The starting design is a 76-residue minibinder aimed at the gamma subunit of a bacterial 2-oxoacid:ferredoxin oxidoreductase. It rests on the target through two helices and the loop that follows them.

Target sequence: MTKEVIVAGFGGQGIVSSGIILAYAGMFEDRHVTFFPSYGAEMRGGTANCSVVISSSPVASPIVAEPDVLIIMNEPSLLRFEPRLKPNGLLLYNKTLIKSEPKRSDITIIPVPANAIAEELGQGRIANMVMLGVLAKKTGILQLATLKKAQRIRYKKASEEQLSLNDQALERGYSFL

Starting design: SQIEEFEKFVEVLDEFEPALEEAMEKGKGLEELEKILEEFREAMATALKFDIDPEVLKKVIAGLEGYIKELEKMLQ

Predicted complex (target, then binder):
């Protein structure tokens, strides 16, 4: 089984960190993993994106042309990446911050009130953790417990209070469905 | 190990991204920035291993450390 994932949004929304967490989690579950952060002209507009491939088989390339899953945190990224999603692919988008409606009818679309949920926990900036929780529940490609372990490695210098909030955000995303 | 080298890569990446963002925001050395970004993109794309390969990561890390120094010089 192979899942090709793109995470995209504004800088400051934890886009690259989300990819790093996915990569750690894939490695912890003994999968083949690639990780490819994109740095280019889009940074001048404040956007970021990151590609992660998680597979039970060897992966030939870190480049993801047609993802299986999109995690979209802002309007510009929705417009850019929705057309690239495979037919029958999964679009997870942050409906708290994105006013537009996705246009594809051949995909599964899950609007997630990620920032609203994050703000209920006391920090809007953990909305990316909510989205990763939804990914885990919907796809089953990675276990919730593994994502908790991975985020604790990614943020190993953070306080236990912050690490616990990240875990709660993952849990809220997982239970959202 | 794969995980140890990936952790080192992440640490260097955490230093690289803010320097790159500042350079892009200030608009300094845009042609040089495009070269750095193209070289980084090619280095990551040529890492066509099935896993994150520690030896490839060591080379990418060294390249990133060099780019950080170039960015710091541009921002002076």
């Amino acid at each position: 089984m192979t899942k090709e994932v793109i995470v995209a949004g504004f800088g400051g929304q934890g886009i690259v960190s989300s990819g790093i967490i996915l990569a750690y989690a894939g490695m912890f579950e003994d999968r083949h993993v690639t990780f490819f952060p994109s740095y280019g002209a889009e940074m001048r507009g404040g956007t970021a994106n990151c590609s992660v491939v998680i597979s039970s088989s060897p992966v030939a390339s870190p480049i993801v042309a047609e993802p299986d899953v999109l995690i979209i945190m802002n309007e510009p990224s929705l417009l850019r990446f929705e057309p690239r999603l495979k037919p029958n692919g999964l679009l997870l988008y942050n409906k708290t911050l994105i006013k537009s409606e996705p246009k594809r009818s051949d995909i599964t679309i899950i609007p997630v009130p990620a920032n609203a949920i994050a703000e209920e926990l006391g920090q809007g900036r953990i909305a990316n953790m909510v989205m990763l929780g939804v990914l885990a529940k919907k796809t089953g490609i990675l276990q919730l417990a593994t994502l908790k372990k991975a985020q604790r490695i990614r943020y190993k210098k953070a306080s236990e209070e912050q690490l616990s909030l990240n875990d709660q955000a993952l849990e809220r995303g997982y239970s959202f469905l | 190990s794969q995980i140890e080298e990936f952790e080192k890569f992440v640490e260097v990446l955490d230093e690289f991204e803010p320097a790159l963002e500042e350079a892009m925001e200030k608009g300094k050395g845009l042609e040089e920035l495009e070269k750095i970004l193209e070289e980084f993109r090619e280095a990551m794309a040529t890492a066509l291993k099935f896993d994150i390969d520690p030896e490839v990561l060591k080379k990418v890390i060294a390249g990133l450390e060099g780019y950080i120094k170039e960015l710091e010089k541009m921002l002076q």

All structures and changes in binding described here are computational predictions, and none has been confirmed by measurement.

The binder's first helix begins against a helical face of the target, where its Phe6 sits among the target's Ile20, Ala23, Tyr24, Met27 and Phe35, and its Asp14 forms a salt bridge with the target's Arg154. Farther along, both helices meet the target loop bearing Tyr39 and Met43. After the second helix, the binder's Asp51 hydrogen-bonds to the target's His32, and its Ile52 pairs backbone to backbone with Val33 of the same target strand. Each trial makes a few swaps in the binder and is compared with the parent sequence, the best design so far.

Trial 1 makes E7D and M24L, and ranks about level with the parent sequence. In the first helix, Asp7 hydrogen-bonds to the target's Tyr24 where Glu7 packed against it, and Leu24 covers the target's Met43 and Arg44 as methionine did. The binder's Arg41 loses its hydrogen bond to the backbone of the target's Tyr39. These conservative swaps are not kept.

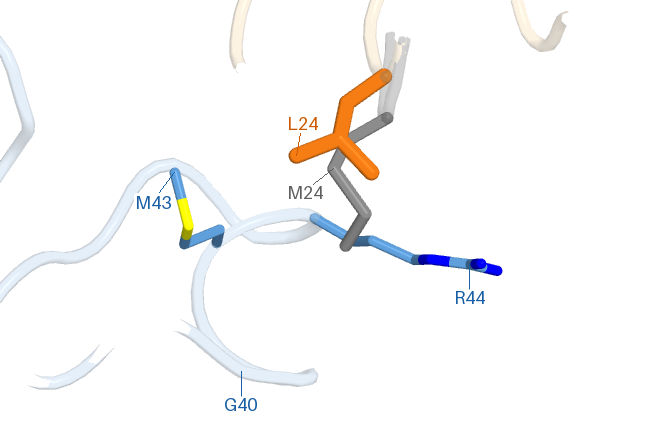
M24L beside the target's Gly40, Met43 and Arg44, with the old side chain gray, the new one orange and target residues blue. Throughout, dashed lines are the polar contacts of just the one model drawn; some don't hold up in repeat predictions, and the text doesn't count them.

Trial 2 combines E7L, E17P, A47L and D51S, and ranks far worse, with no reliable placement on the target. The binder's Glu17 had hydrogen-bonded to the target's Tyr39; proline cannot do that and tends to disrupt a helix. Ser51 may also be too short for the target's His32. Either could contribute, but the four swaps cannot be separated.

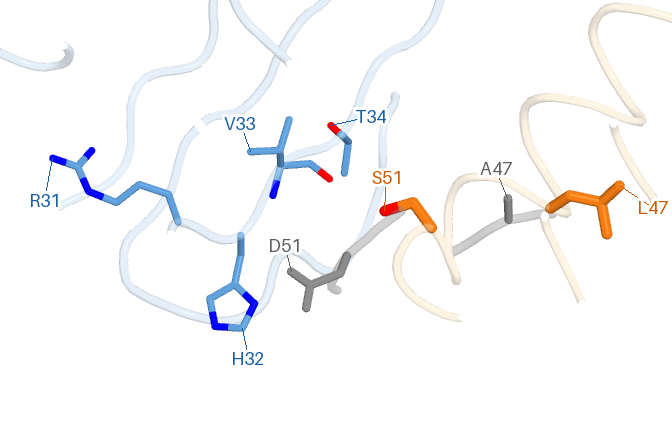
D51S and A47L near the target's Arg31 to Thr34, with the variant laid onto the earlier pose.

With F40L and D51Q, trial 3 is predicted to bind worse. Leu40, in the second helix, still touches the target's Tyr39 but misses Pro37, which phenylalanine reached. Gln51 keeps the hydrogen bond to the target's His32 but gives up the packing and the negative charge. The backbone hydrogen bond from the binder's Arg41 also goes.

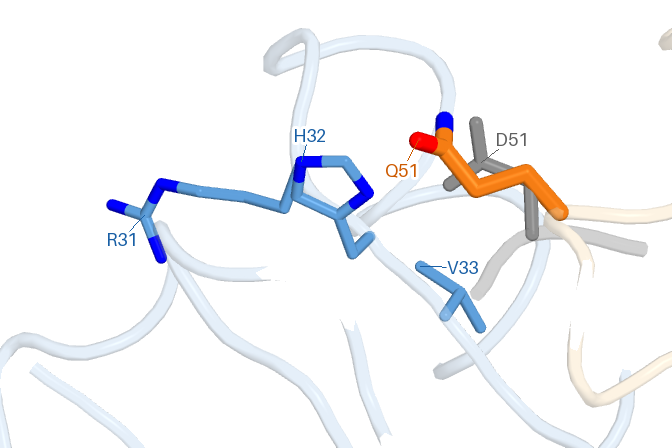
D51Q beside the target's Arg31, His32 and Val33.

Trial 4, E11T with L13F, ranks worse. Glu11 only grazed the target's Lys156, so threonine gives up little. Leu13, however, lay against the target's Phe35 and Tyr39, whereas Phe13 meets Val16 instead. The binder's Phe16, Leu20 and Met24 each lose contact with part of the target loop, suggesting that the larger ring unseats the helix. The starting design remains the parent sequence.

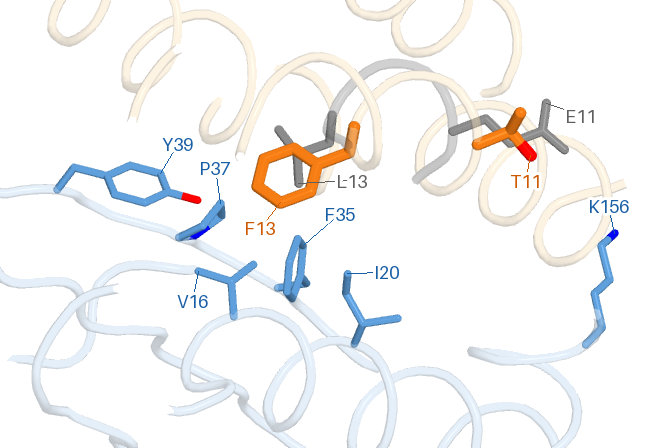
L13F and E11T among the target's Val16, Ile20, Phe35, Pro37, Tyr39 and Lys156.

Trial 5 pairs M24F with L48G and is predicted to bind better. Phe24 offers the target's Met43 and Arg44 a broader, more rigid surface than methionine did. Gly48, in the second helix, gives up leucine's packing on the target's Ser61 and Pro62 and only brushes Thr34 and Pro62. Removing bulk there may let the helix settle, though the gain could come from either swap. Both enter the parent sequence.

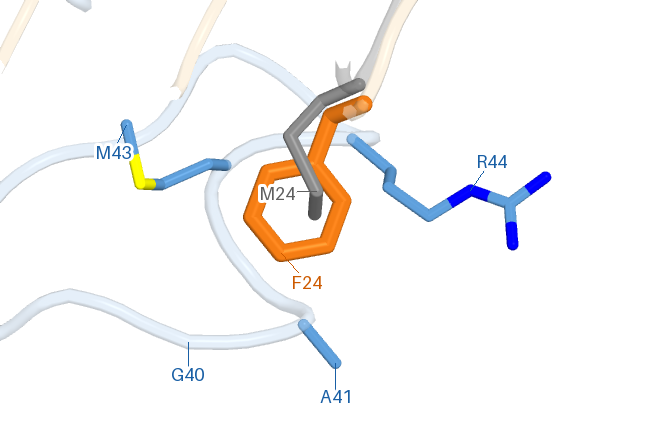
M24F beside the target's Gly40, Ala41, Met43 and Arg44.

F9L and L13P make up trial 6, which ranks far worse and yields no trustworthy pose. Both original residues packed on the target's Phe35. Leucine removes an aromatic partner for that ring, and proline, lacking a backbone NH, probably distorts the first helix just where it meets the target.

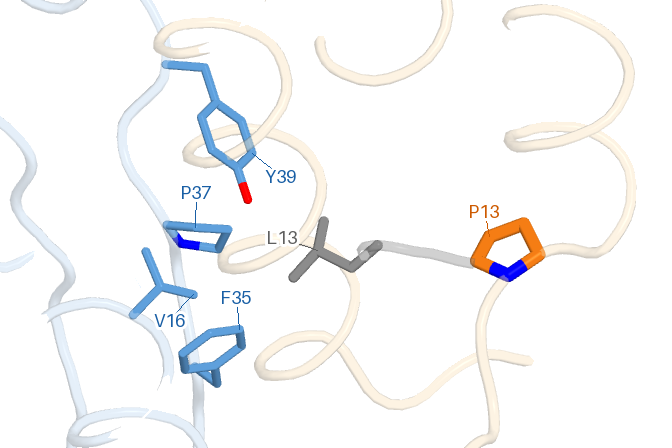
L13P near the target's Val16, Phe35, Pro37 and Tyr39, with the variant laid onto the earlier pose.

Trial 7 introduces D14V and F40W, and is predicted to bind far worse. Valine cannot replace the salt bridge from Asp14 to the target's Arg154, and tryptophan may crowd the target's Pro37 and Tyr39, where Phe40 sat. With no dependable model of the complex, both explanations are conjecture.

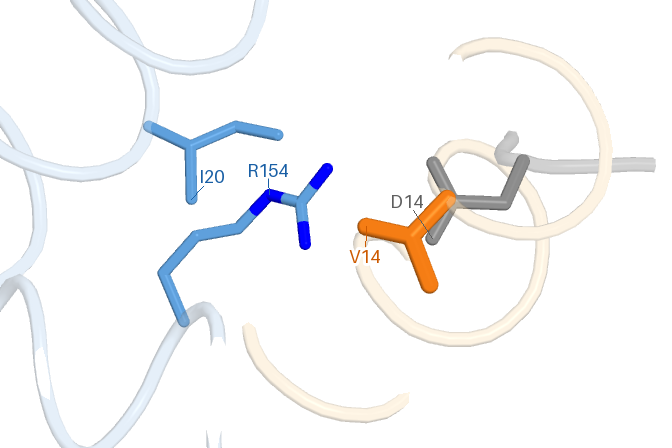
D14V beside the target's Ile20 and Arg154.

Trial 8 carries F6M, E17L, L30Y and L37K. It ranks far worse, again without a settled pose. Met6 takes the ring out of a largely hydrophobic patch, Leu17 cannot hydrogen-bond to the target's Tyr39, and Lys37 brings a charge to where leucine packed on the target's Tyr39 and Gly40. Leu30 had little contact to lose. No single swap can be blamed, and none is kept.

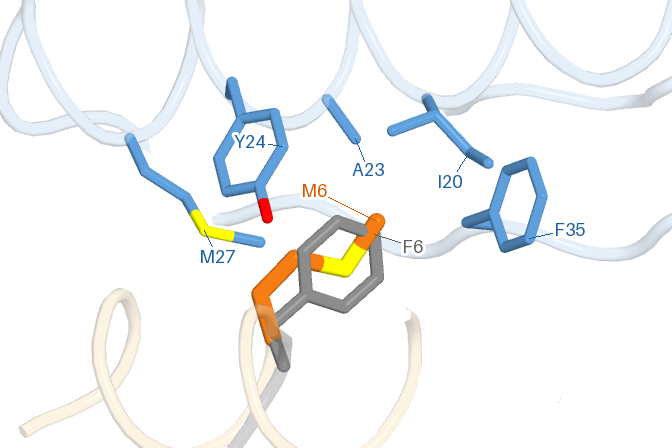
F6M among the target's Ile20, Ala23, Tyr24, Met27 and Phe35.

Trial 9 brings together Q2R, E7A, R41N and D51E, and ranks better. Arg2 keeps glutamine's contact with the target's Met27 and adds a hydrogen bond to the backbone of Arg31, while Ala7 largely withdraws from the target's Tyr24. Asn41 trades arginine's packing on the target's Phe36 for a hydrogen bond to the Tyr39 backbone. Glu51, one carbon longer than aspartate, holds on to the target's His32 and reaches Val59, packing on it and bonding to its backbone instead of that of Val33.

These new polar links plausibly outweigh the packing lost by the binder's Leu13, Phe16 and Glu17. All four swaps join the parent sequence and share the credit.

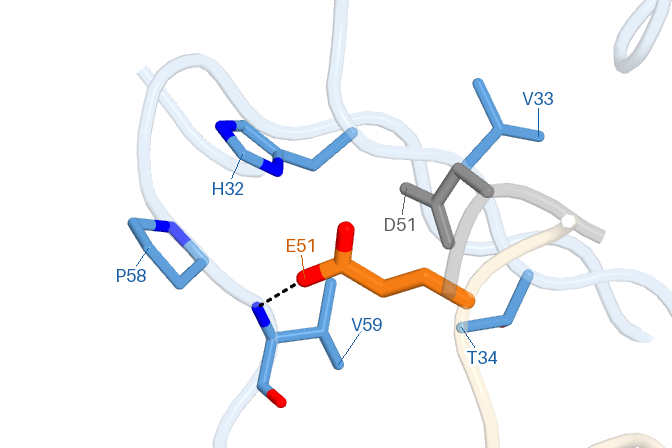
D51E near the target's His32, Val33, Thr34, Pro58 and Val59, with the old binder laid onto the new pose.

Trial 10, E31K with K49N, is predicted to bind worse. Binder position 31 has no steady target contact with either charge. Lys49, in the second helix, packed on the target's Pro62, while the shorter asparagine only skims Val59 and Ala60. Some first-helix contacts return as the binder's Met44 leaves the target's Pro37, so the contacts give no clear explanation.

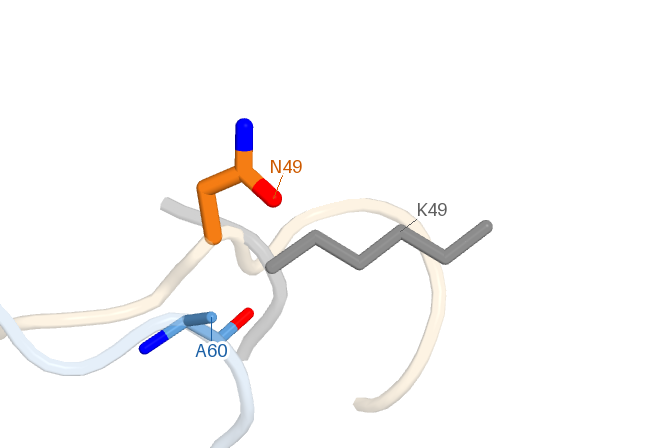
K49N beside the target's Ala60, with the old binder laid onto the new pose.

The swaps in trial 11 are F9Y and F40A, and the design ranks better. Tyr9 keeps an aromatic ring on the target's Phe35. Ala40 loses phenylalanine's contact with the target's Tyr39, but the binder's Phe16 and Met44 now pack there, and its Val10 gains the target's Tyr24. A salt bridge from the binder's Glu11 to the target's Lys156 is lost. Alanine may leave room for its neighbors that leucine and tryptophan did not, although none of these was tested alone. Both swaps pass into the parent sequence.

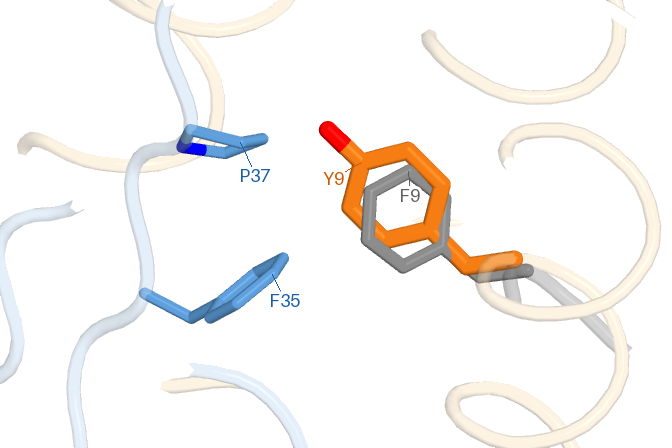
F9Y beside the target's Phe35 and Pro37.

Trial 12 makes F50L and E51N, and ranks far worse. Phe50 only brushed the target's Val33 and Thr34, and leucine has no steady contact. The shorter, neutral Asn51 still binds the target's His32 but exchanges Val59 for the Val33 backbone. The binder's Ile52 loses its backbone pairing and Asn41 its hydrogen bond, so the disturbance seems to spread beyond this loop.

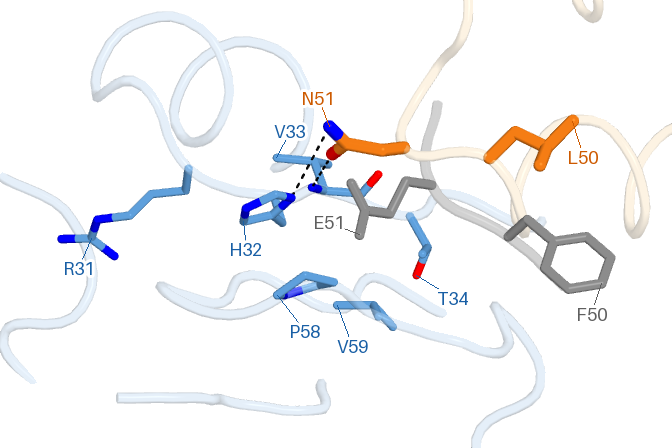
E51N and F50L near the target's Arg31 to Thr34, Pro58 and Val59.

For trial 13, K49N and E51D, the prediction is worse binding. Lys49 had been resting on the target's Ile63; asparagine instead touches Thr34 and bonds to the Val59 backbone. Asp51 keeps the target's His32 but no longer reaches Val59, and the binder's Ile52 slips off the target's Phe35. This fits a need for length as well as charge at position 51, though K49N also appeared in an earlier setback.

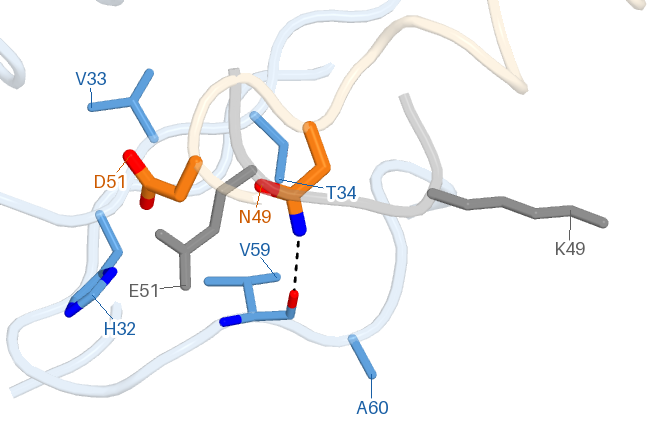
E51D and K49N near the target's His32 to Thr34, Val59 and Ala60, with the old binder laid onto the new pose.

Trial 14 tries N41Q with G48L and is predicted to bind far worse. Gln41 preserves the hydrogen bond to the target's Tyr39 backbone and adds packing. Leu48 only grazes the target's Phe35 and Pro62, while the binder's Val10, Leu13 and Phe16 each lose a contact. Together with trial 5, this suggests that bulk at position 48 hinders the fit, although Gln41 may contribute.

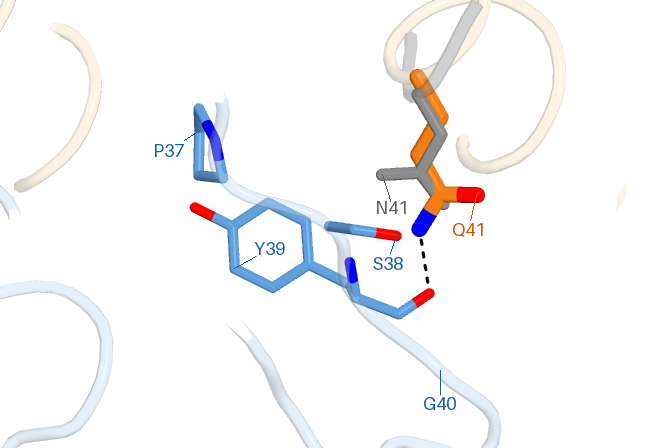
N41Q beside the target's Pro37, Ser38, Tyr39 and Gly40.

E11M, L13R, F16H and K49E go into trial 15, which ranks far worse and cannot be placed with confidence. Arg13 puts a charge where leucine lay on the target's Phe35 and Pro37, a likely penalty. His16 offers the target's Tyr39 a more polar ring, and Glu49 reverses the charge next to the target's Ile63. Glu11 was only at the fringe of the interface.

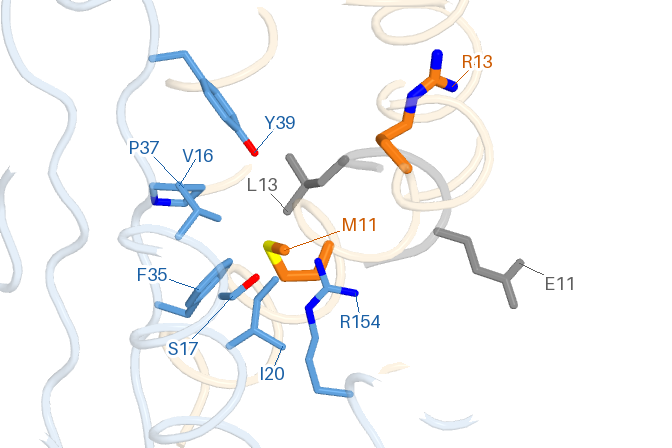
L13R and E11M near the target's Val16, Ile20, Phe35, Pro37, Tyr39 and Arg154, with the variant laid onto the earlier pose.

Trial 16 combines F6L and E51Q, and ranks far worse. Leu6 keeps the target's Tyr24 and Met27 but loses Ile20, Ala23 and Phe35, apparently too small to span the patch. Gln51 matches glutamate in length, yet without the charge it makes no steady contact here. The binder shifts, and its Phe24, Met44 and Ile52 also lose packing.

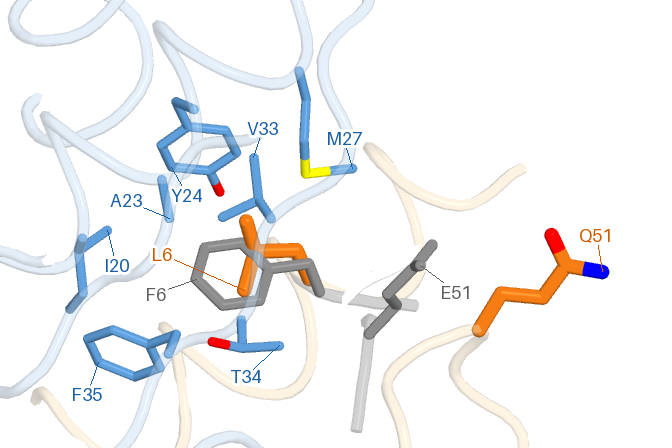
F6L and E51Q among the target's Ile20, Ala23, Tyr24, Met27 and Val33 to Phe35.

The best design is therefore the parent sequence from trial 11, carrying Q2R, E7A, F9Y, M24F, F40A, R41N, L48G and D51E. It ranks far better than the start, and its interface is predicted with confidence.

Final design: SRIEEFAKYVEVLDEFEPALEEAFEKGKGLEELEKILEEANEAMATAGKFEIDPEVLKKVIAGLEGYIKELEKMLQ

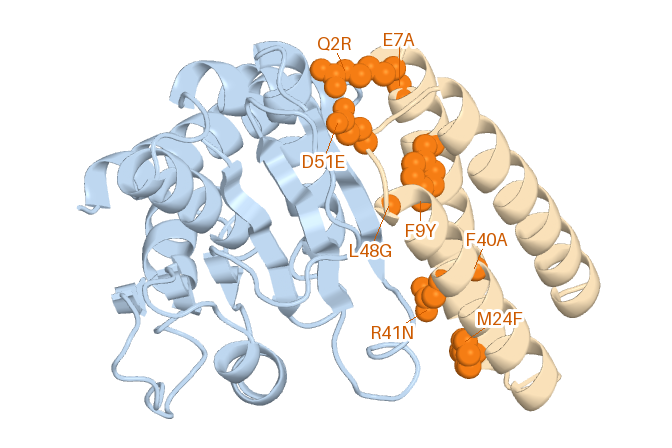
The final complex, with the target pale blue, the binder pale orange and side chains that differ from the start as orange spheres.

Against this target, the predictions favor a hydrophobic first helix face: Phe6 spanning the patch around the target's Tyr24 and Met27, an aromatic residue at position 9 and leucine at 13 against the target's Phe35, and Phe16 and Phe24 on the target's Tyr39 and Met43. They favor polar anchors around it: Arg2 and Asn41 bonding to the target backbone, Asp14 facing the target's Arg154, and a long, acidic Glu51 linking the target's His32 and Val59, beside the backbone pairing of Ile52. In the second helix, they favor small residues at positions 40 and 48, and keeping Lys49.

They argue against proline in the first helix, a ring or charge at position 13, removing the ring at 6, and shortening or neutralizing Glu51. Because every trial changes several residues, each of these preferences is an inference from combined swaps.